Target, 7,8-dihydroneopterin aldolase from a Chloroflexota bacterium (possibly a single domain of it): MIESSSAHGADRLVIRGLELRCVVGVEDWERRMAQRLVVDVEVRGDFSTAADSDDFREALDYRAPCVQAAEIAAQGEYRLVETLADRIAGAVLRLSDRVEEVSVSVFKPLALAGFGKAEVRVEVVRGR

Starting design, a 94-residue minibinder: RDVTIELFEQDEDNYSVTITDEDTGDSVTLELEDVEPNVTTQVEEFDTESLGLTYIAVMLNVDEDEGTGQVLVLYKEPGQSNLEPVEATVPIQQ

Here is the predicted structure of the unmutated complex.
Amino acid sequence: MIESSSAHGADRLVIRGLELRCVVGVEDWERRMAQRLVVDVEVRGDFSTAADSDDFREALDYRAPCVQAAEIAAQGEYRLVETLADRIAGAVLRLSDRVEEVSVSVFKPLALAGFGKAEVRVEVVRGR
Amino acid sequence: RDVTIELFEQDEDNYSVTITDEDTGDSVTLELEDVEPNVTTQVEEFDTESLGLTYIAVMLNVDEDEGTGQVLVLYKEPGQSNLEPVEATVPIQQ
Repeated sequence: MIESSSAHGADRLVIRGLELRCVVGVEDWERRMAQRLVVDVEVRGDFSTAADSDDFREALDYRAPCVQAAEIAAQGEYRLVETLADRIAGAVLRLSDRVEEVSVSVFKPLALAGFGKAEVRVEVVRGR
Repeated sequence: RDVTIELFEQDEDNYSVTITDEDTGDSVTLELEDVEPNVTTQVEEFDTESLGLTYIAVMLNVDEDEGTGQVLVLYKEPGQSNLEPVEATVPIQQ
């Protein structure tokens, strides 16, 4: 069993079901109206300092990733879901030095519209 | 196909969009709930028998100041792989 050789943690903060509106896609109609997206964000780190101290100043504010994602989605226009996910992951990674890795999963409900109930999620992982 | 799009306010935050085939007169109505002005709301429906479609989706953005809605309809005919978009800005009706 290989254990981490550094202080990097395996603790996770998981946000699921974040609804965003974003212009995303290459089709003409996609450029004209924002679409509903469902975003999951997973932040990996070491939360032991916060847990040991019971001090909110030592914890990652779990609202902050939601704010970053919403701003990035609202203020930008993207062709690729991958680009949106990358931008969100990067912003969340920069929220704190204690954030070691970020996973962003984007569900674009209309991506496979017309192929029955098929669904697609694009997940990007960004780390230090 | 040629369609007419109509937008109705049901109550404060709820709207319906009716899509009528101009050749047949057949129609479908989709309900949109929890609509916020200037925020896109969307709904979808599979196998719309009234219009003979395998898929239809509606995206709605309401401009309360203008009293209008931007409506984008995306639909798919049986046997087709592509979505057909139809867009209109229409007045909000009661």

The site on the target comprised helix residues W29 and R32, strand residues R21, Q35 and R36, and loop residues M33, A34, P109, L110 and A113 through K117. The binder faced it with several strands and loops. All structures and binding outcomes here were computed, and none came from an experiment. Each trial applied one or more swaps to the current lead, beginning with the starting design.

## Trial 1: L74D

L74, on the binder's strand 6, packed against the target's W29. Swapping it for aspartate caused a large predicted loss, and no reliable bound structure emerged. A short, charged side chain is a poor substitute for leucine against an indole ring, and it probably paid a price for shedding water there.

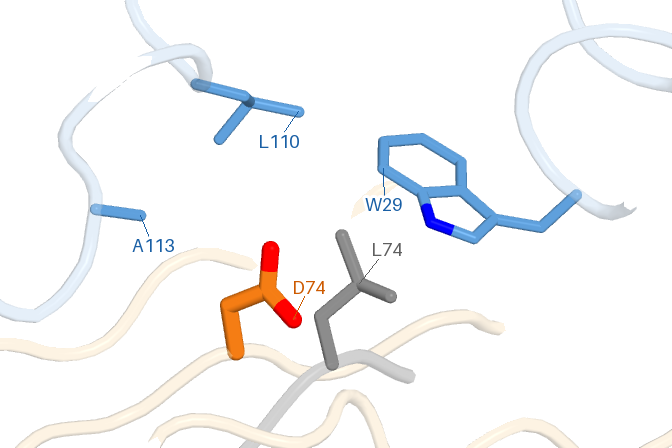
L74D near the target's W29, L110 and A113, with the old side chain in gray, the new one in orange and target residues in blue. Each close-up shows one of several predicted models, with close polar atoms joined by dashes; the text goes by what most predictions agree on, which may be fewer bonds.

## Trial 2: M59Y

M59 reached from binder strand 5 to the target's W29, M33, Q35 and L110. With tyrosine there, predicted affinity decreased. The binder could not be placed with confidence, but a rigid ring may have been unable to follow a surface that flexible methionine fitted.

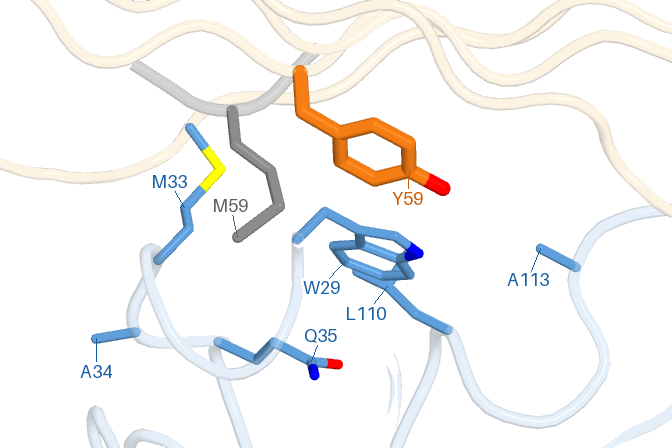
M59Y among target residues including W29, M33, Q35 and L110.

## Trial 3: T40R and L72F

The binder's loop residue T40 made a backbone hydrogen bond to the target's R21, hydrogen-bonded to the backbone of A34, and lay against M33 and A34. L72, on strand 6, touched the target's W29 and M33. The calculation strongly disfavored the pair and gave no dependable pose. Both swaps added bulk, and arginine also brought positive charge near R21, so either could have been responsible.

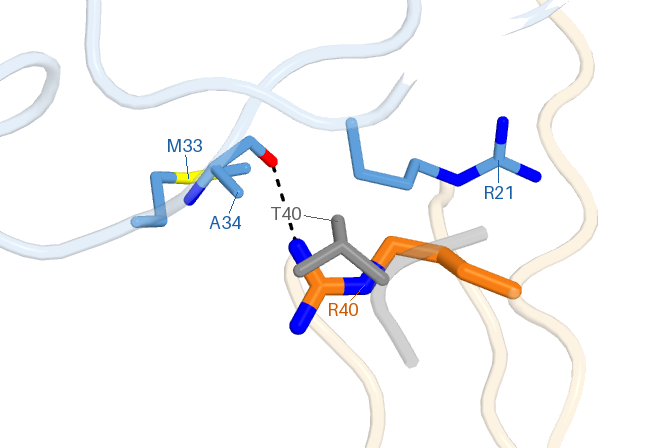
T40R beside the target's R21, M33 and A34.

## Trial 4: Y55E and M59F

Both positions were on binder strand 5: Y55 rested on the target's A113 and G114, and M59 on W29, M33, Q35 and L110. This variant was expected to be a weaker binder, and its placement was uncertain. Phenylalanine may have fitted badly, as tyrosine seemed to, although putting a charge against the target's uncharged loop could also have hurt.

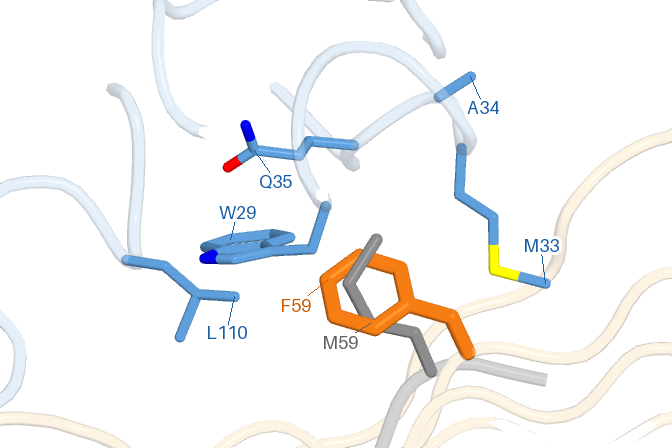
M59F with the target's W29, M33, Q35 and L110 around it.

## Trial 5: L83Q

L83 sat in a binder loop against the target's A113. Glutamine brought a predicted loss, with no trustworthy model of the complex. Alanine offers only a methyl group for side-chain contact, which likely suited a nonpolar partner better than an amide.

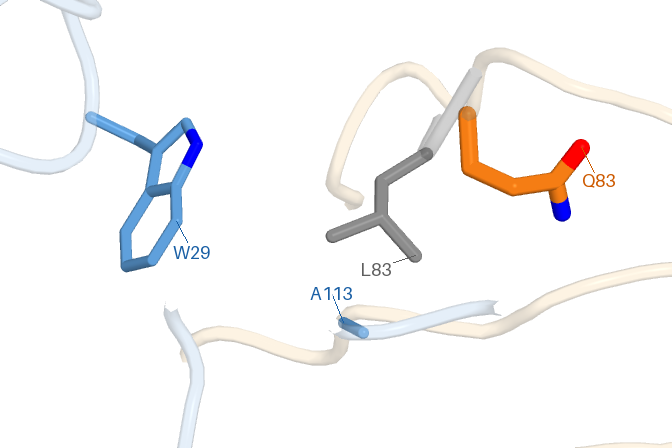
L83Q near the target's W29 and A113.

## Trial 6: F46E and L60V

F46, in a binder loop, contacted the target's G116, while L60 on strand 5 only grazed M33. Predicted affinity was essentially unchanged, and the swaps were not kept. The new E46 still met G116, and V60 remained at the fringe of M33. The contact at position 46 apparently did not require an aromatic ring.

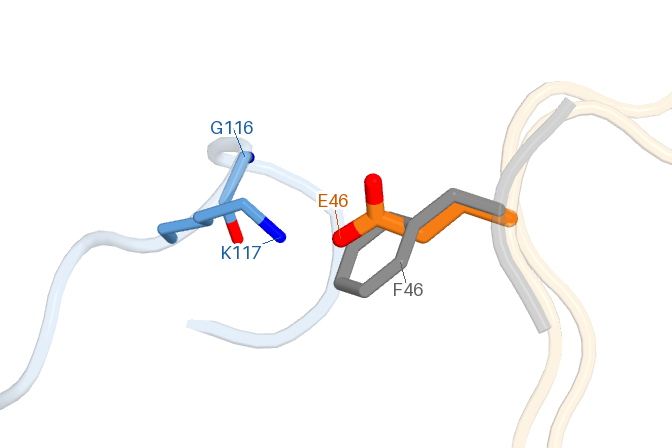
F46E next to the target's G116 and K117.

## Trial 7: T48E

The binder's loop residue T48 had no lasting contact with the target. The calculation was indifferent to glutamate here, so the current lead stayed. E48 found no steady partner either, which presumably left its charge with little to do.

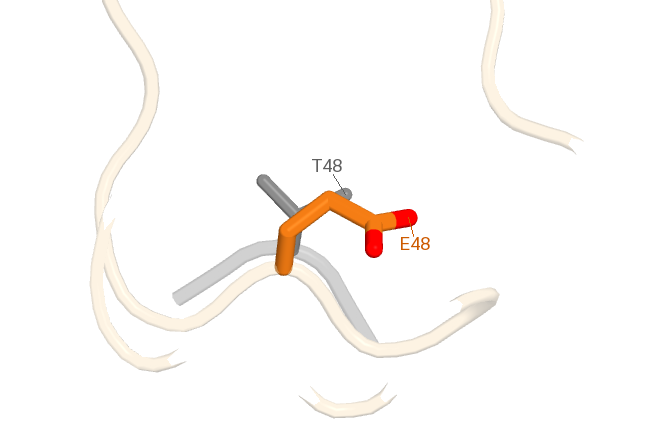
T48E, with no target residue near enough to be shown.

## Trial 8: L74E and E87Q

In the binder, L74 lay against the target's W29, and E87 on strand 7 packed along the target's R32 and formed a salt bridge with it. Predicted affinity fell sharply, leaving no credible pose. Glutamine could not keep the salt bridge, but the acid at position 74 may have been enough, given the result with aspartate alone.

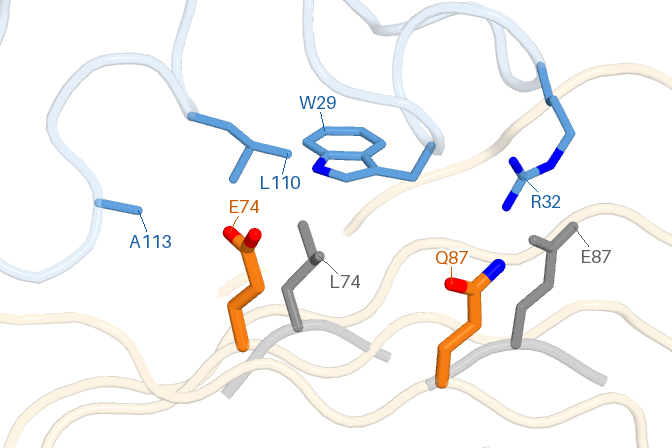
E87Q and L74E with the target's W29, R32, L110 and A113.

## Trial 9: N61Y and E87W

N61, on binder strand 5, brushed the target's M33, and E87 held the salt bridge to R32. The two swaps made no appreciable difference to predicted affinity and were dropped. Y61 stayed marginal to M33, while W87 packed on R32. Elsewhere, the binder's Y55 and K76 lost contact with G114, and Q70 left M33. The salt bridge thus looked dispensable, perhaps because an aromatic face can also pair well with arginine.

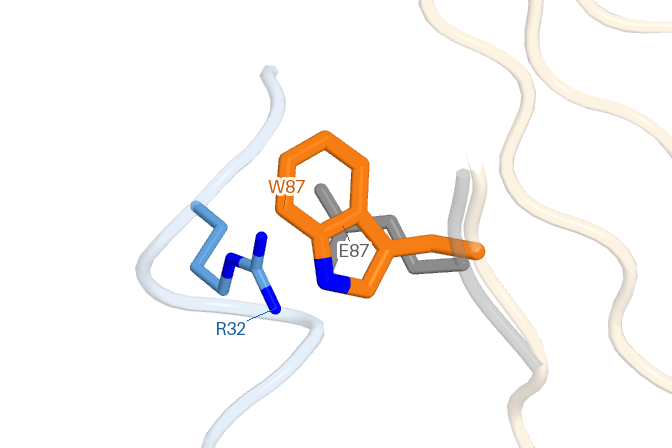
E87W beside the target's R32.

## Trial 10: Y55F and M59A

The binder's Y55 covered the target's A113 and G114, and M59 spanned W29, M33, Q35 and L110. Trimming both was disfavored by the calculation, and the binding arrangement was unresolved. Y55F removed only a hydroxyl, whereas M59A removed most of a well-packed side chain. That made M59A the likelier cause, though it was not tested alone.

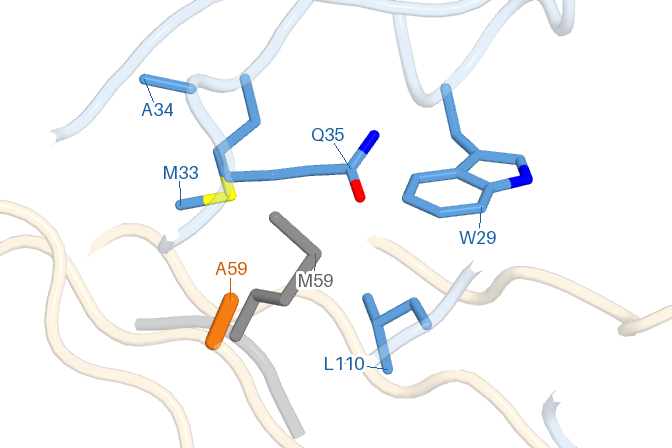
M59A facing the target's W29, M33, Q35 and L110.

## Trial 11: S81V and E87Y

S81, in a binder loop, barely reached the target's F115, and E87 was paired with R32. Predicted affinity increased, and this design became the current lead. Y87 packed against both R32 and M33, while V81 still touched F115 only lightly. The broader contact of tyrosine was a plausible source of the gain, but valine's added nonpolar surface could have contributed.

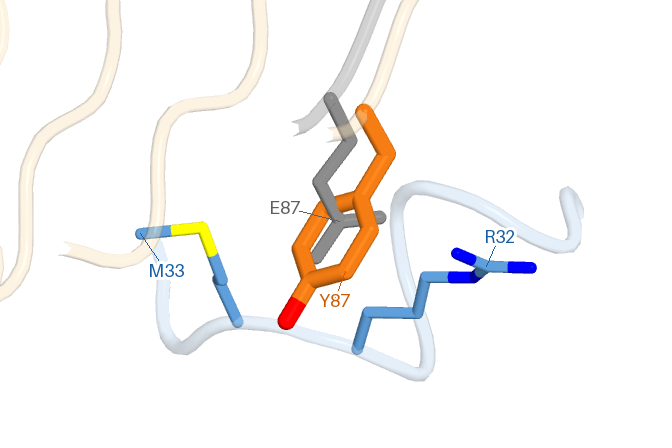
E87Y with the target's R32 and M33.

## Trial 12: L72Y and Y87W

In the current lead, L72 contacted the target's W29, and Y87 contacted R32 and M33. Enlarging both produced a large predicted loss and no convincing complex. Tryptophan at 87 had been tolerated in trial 9, so suspicion fell on position 72, where a ring may have crowded W29. Still, neither aromatic swap at 72 was made alone.

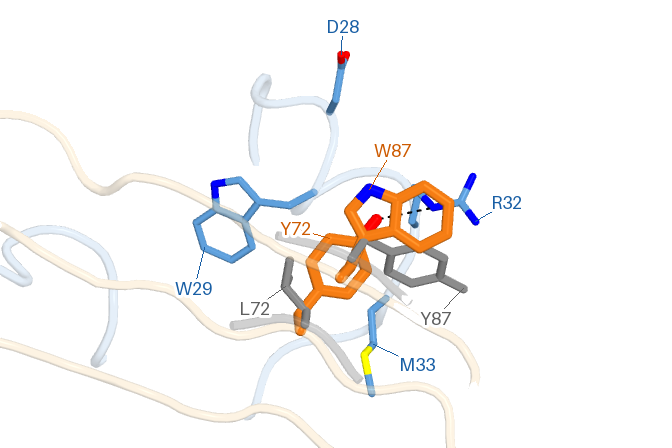
L72Y and Y87W near the target's D28, W29, R32 and M33.

## Trial 13: M59Y and Q70W

The binder's M59 still packed on the target's W29, M33, Q35 and L110, while Q70 on strand 6 now only skimmed M33. The double swap was expected to be a much weaker binder and could not be positioned reliably. M59Y had already been disfavored by itself, and a second large ring near M33 may have worsened the crowding.

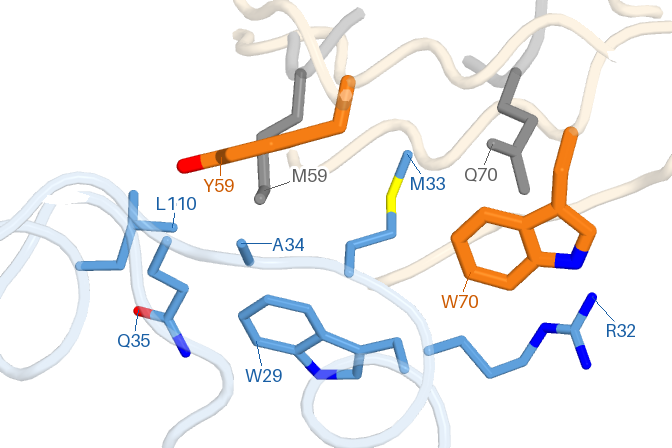
M59Y and Q70W amid target residues including W29, M33, Q35 and L110.

## Trial 14: A57L

A57, on binder strand 5, made slight contact with the target's L110. Leucine decreased predicted affinity. It did pack on L110, but the binder's Q42 lost its hydrogen bond to the backbone of the target's R36. The extra bulk may have nudged the chains apart, gaining a nonpolar contact at the expense of a more useful polar one.

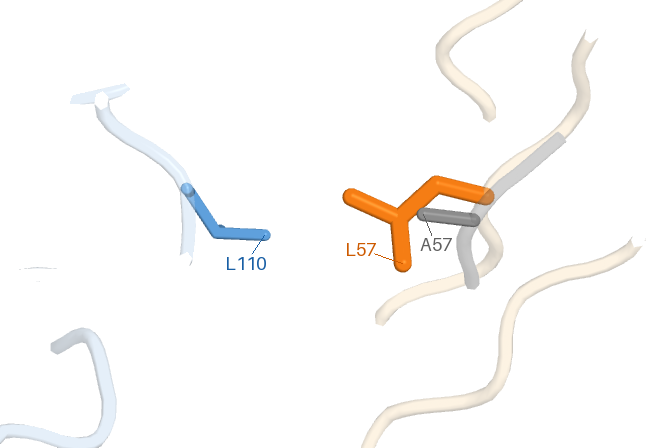
A57L beside the target's L110.

## Trial 15: M59K

This swap replaced the binder methionine lying among the target's W29, M33, Q35 and L110. It was heavily disfavored by the calculation, with no well-defined pose. Lysine is long and flexible like methionine, so the likely problem was its charge, placed in a mostly nonpolar patch not far from the target's R36.

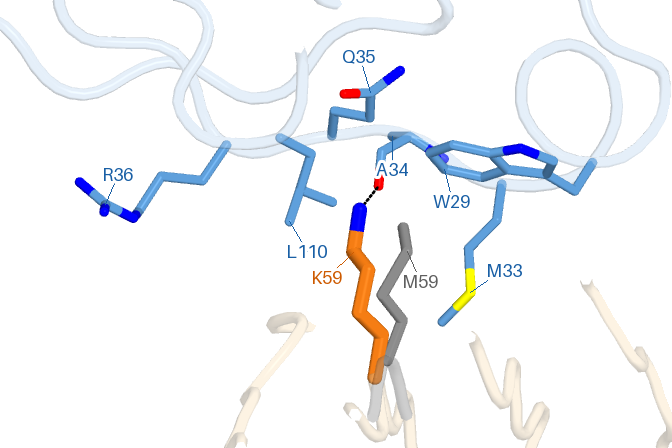
M59K with target residues including W29, M33, Q35, R36 and L110.

## Trial 16: I5V and E45Y

Neither I5, on binder strand 1, nor E45, in a loop, touched the target consistently. Together the swaps gave a predicted gain and were carried into the current lead. The new residues made no steady contacts either, but the binder's E44 now packed on the target's L110, and F46 on K117. The loop around position 45 may have shifted, although the contacts did not show which swap mattered or why.

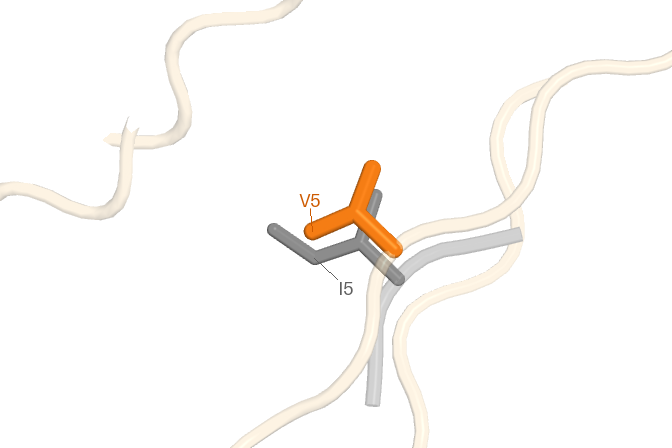
I5V, with no target residue close enough to appear.

## Trial 17: F46Q and L74F

The binder's F46 now lay against the target's G116 and K117, and L74 against W29. Predicted affinity dropped steeply, and the pose became unreliable. Position 46 had accepted glutamate earlier, so L74F was the more likely culprit, perhaps too bulky beside W29. However, F46 had since picked up K117, and its replacement could have mattered too.

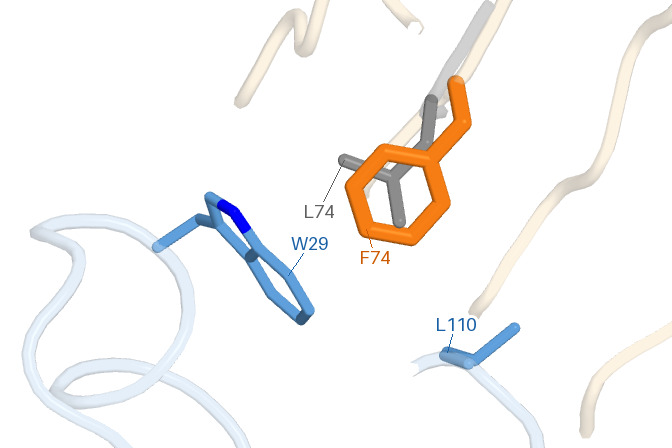
L74F near the target's W29 and L110.

## Trial 18: L83P

L83 was the binder loop residue resting on the target's A113. The calculation favored proline, and this variant took over as the current lead. P83 kept the A113 contact. The binder's E44 gained a salt bridge to R36 and packing on P109, and Y45 gained a hydrogen bond to the backbone of G116. Meanwhile E44 left L110, F46 left K117 and Y55 left A113. Proline may have stiffened the loop while keeping it nonpolar, letting the binder settle differently.

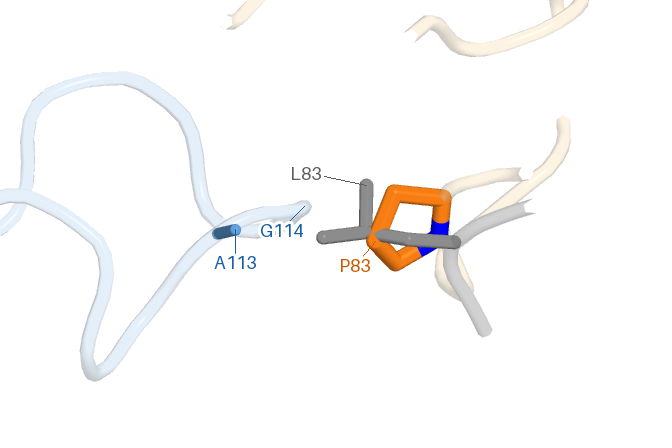
L83P next to the target's A113 and G114.

## Trial 19: V39F and M59E

V39, in a binder loop, lightly touched the target's R21, and M59 now packed on M33 and Q35. The result was a large predicted loss, without a dependable bound structure. A charge at 59 was probably unwelcome, as with lysine, but the effect of V39F could not be separated out.

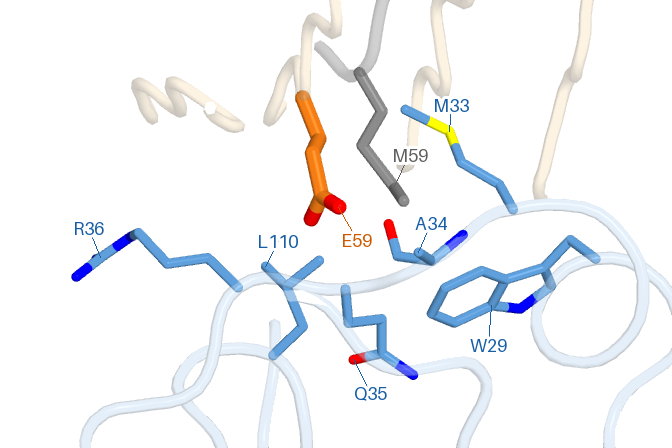
M59E among target residues including W29, M33, Q35 and L110.

## The final design

The best design overall came from trial 18: RDVTVELFEQDEDNYSVTITDEDTGDSVTLELEDVEPNVTTQVEYFDTESLGLTYIAVMLNVDEDEGTGQVLVLYKEPGQVNPEPVYATVPIQQ

It carried I5V, E45Y, S81V, L83P and E87Y. It was expected to be a much stronger binder than the starting design, and its interface was modelled with confidence.

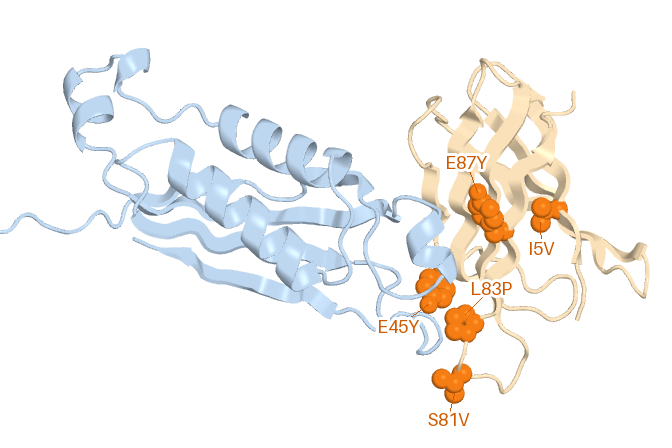
The whole final complex, with the target in pale blue, the binder in pale orange and side chains that differ from the start as orange spheres.

## What this target wants

The predictions favored a nonpolar, closely fitted center: binder L72, L74 and P85 against the target's W29, and binder M59 against M33 and Q35, with Q70 also on M33. Every variant that altered 59, 72 or 74 was disfavored. Single swaps argued against charge at 59 or 74 and tyrosine at 59, while the case against rings at 72 and 74 rested on paired swaps.

Polar contacts flanked this center in the final model. Binder T40 hydrogen-bonded to the target's R21 and A34, Q42 to the backbone of R36, and Y45 to the backbone of G116, while E44 formed a salt bridge with R36. A small residue at binder position 57 reached L110, and enlarging it to leucine cost the Q42 bond.

Along the target's A113 to F115, the final model placed the binder's nonpolar I56, V81 and P83. At 83 the predictions favored proline over leucine and disfavored glutamine. Against the target's R32 and M33, they favored tyrosine at 87, in combination with V81, over the original salt bridge. The advice from these calculations is to preserve the center and its hydrogen bonds, avoid adding charge or bulk there, and look for predicted gains around the rim.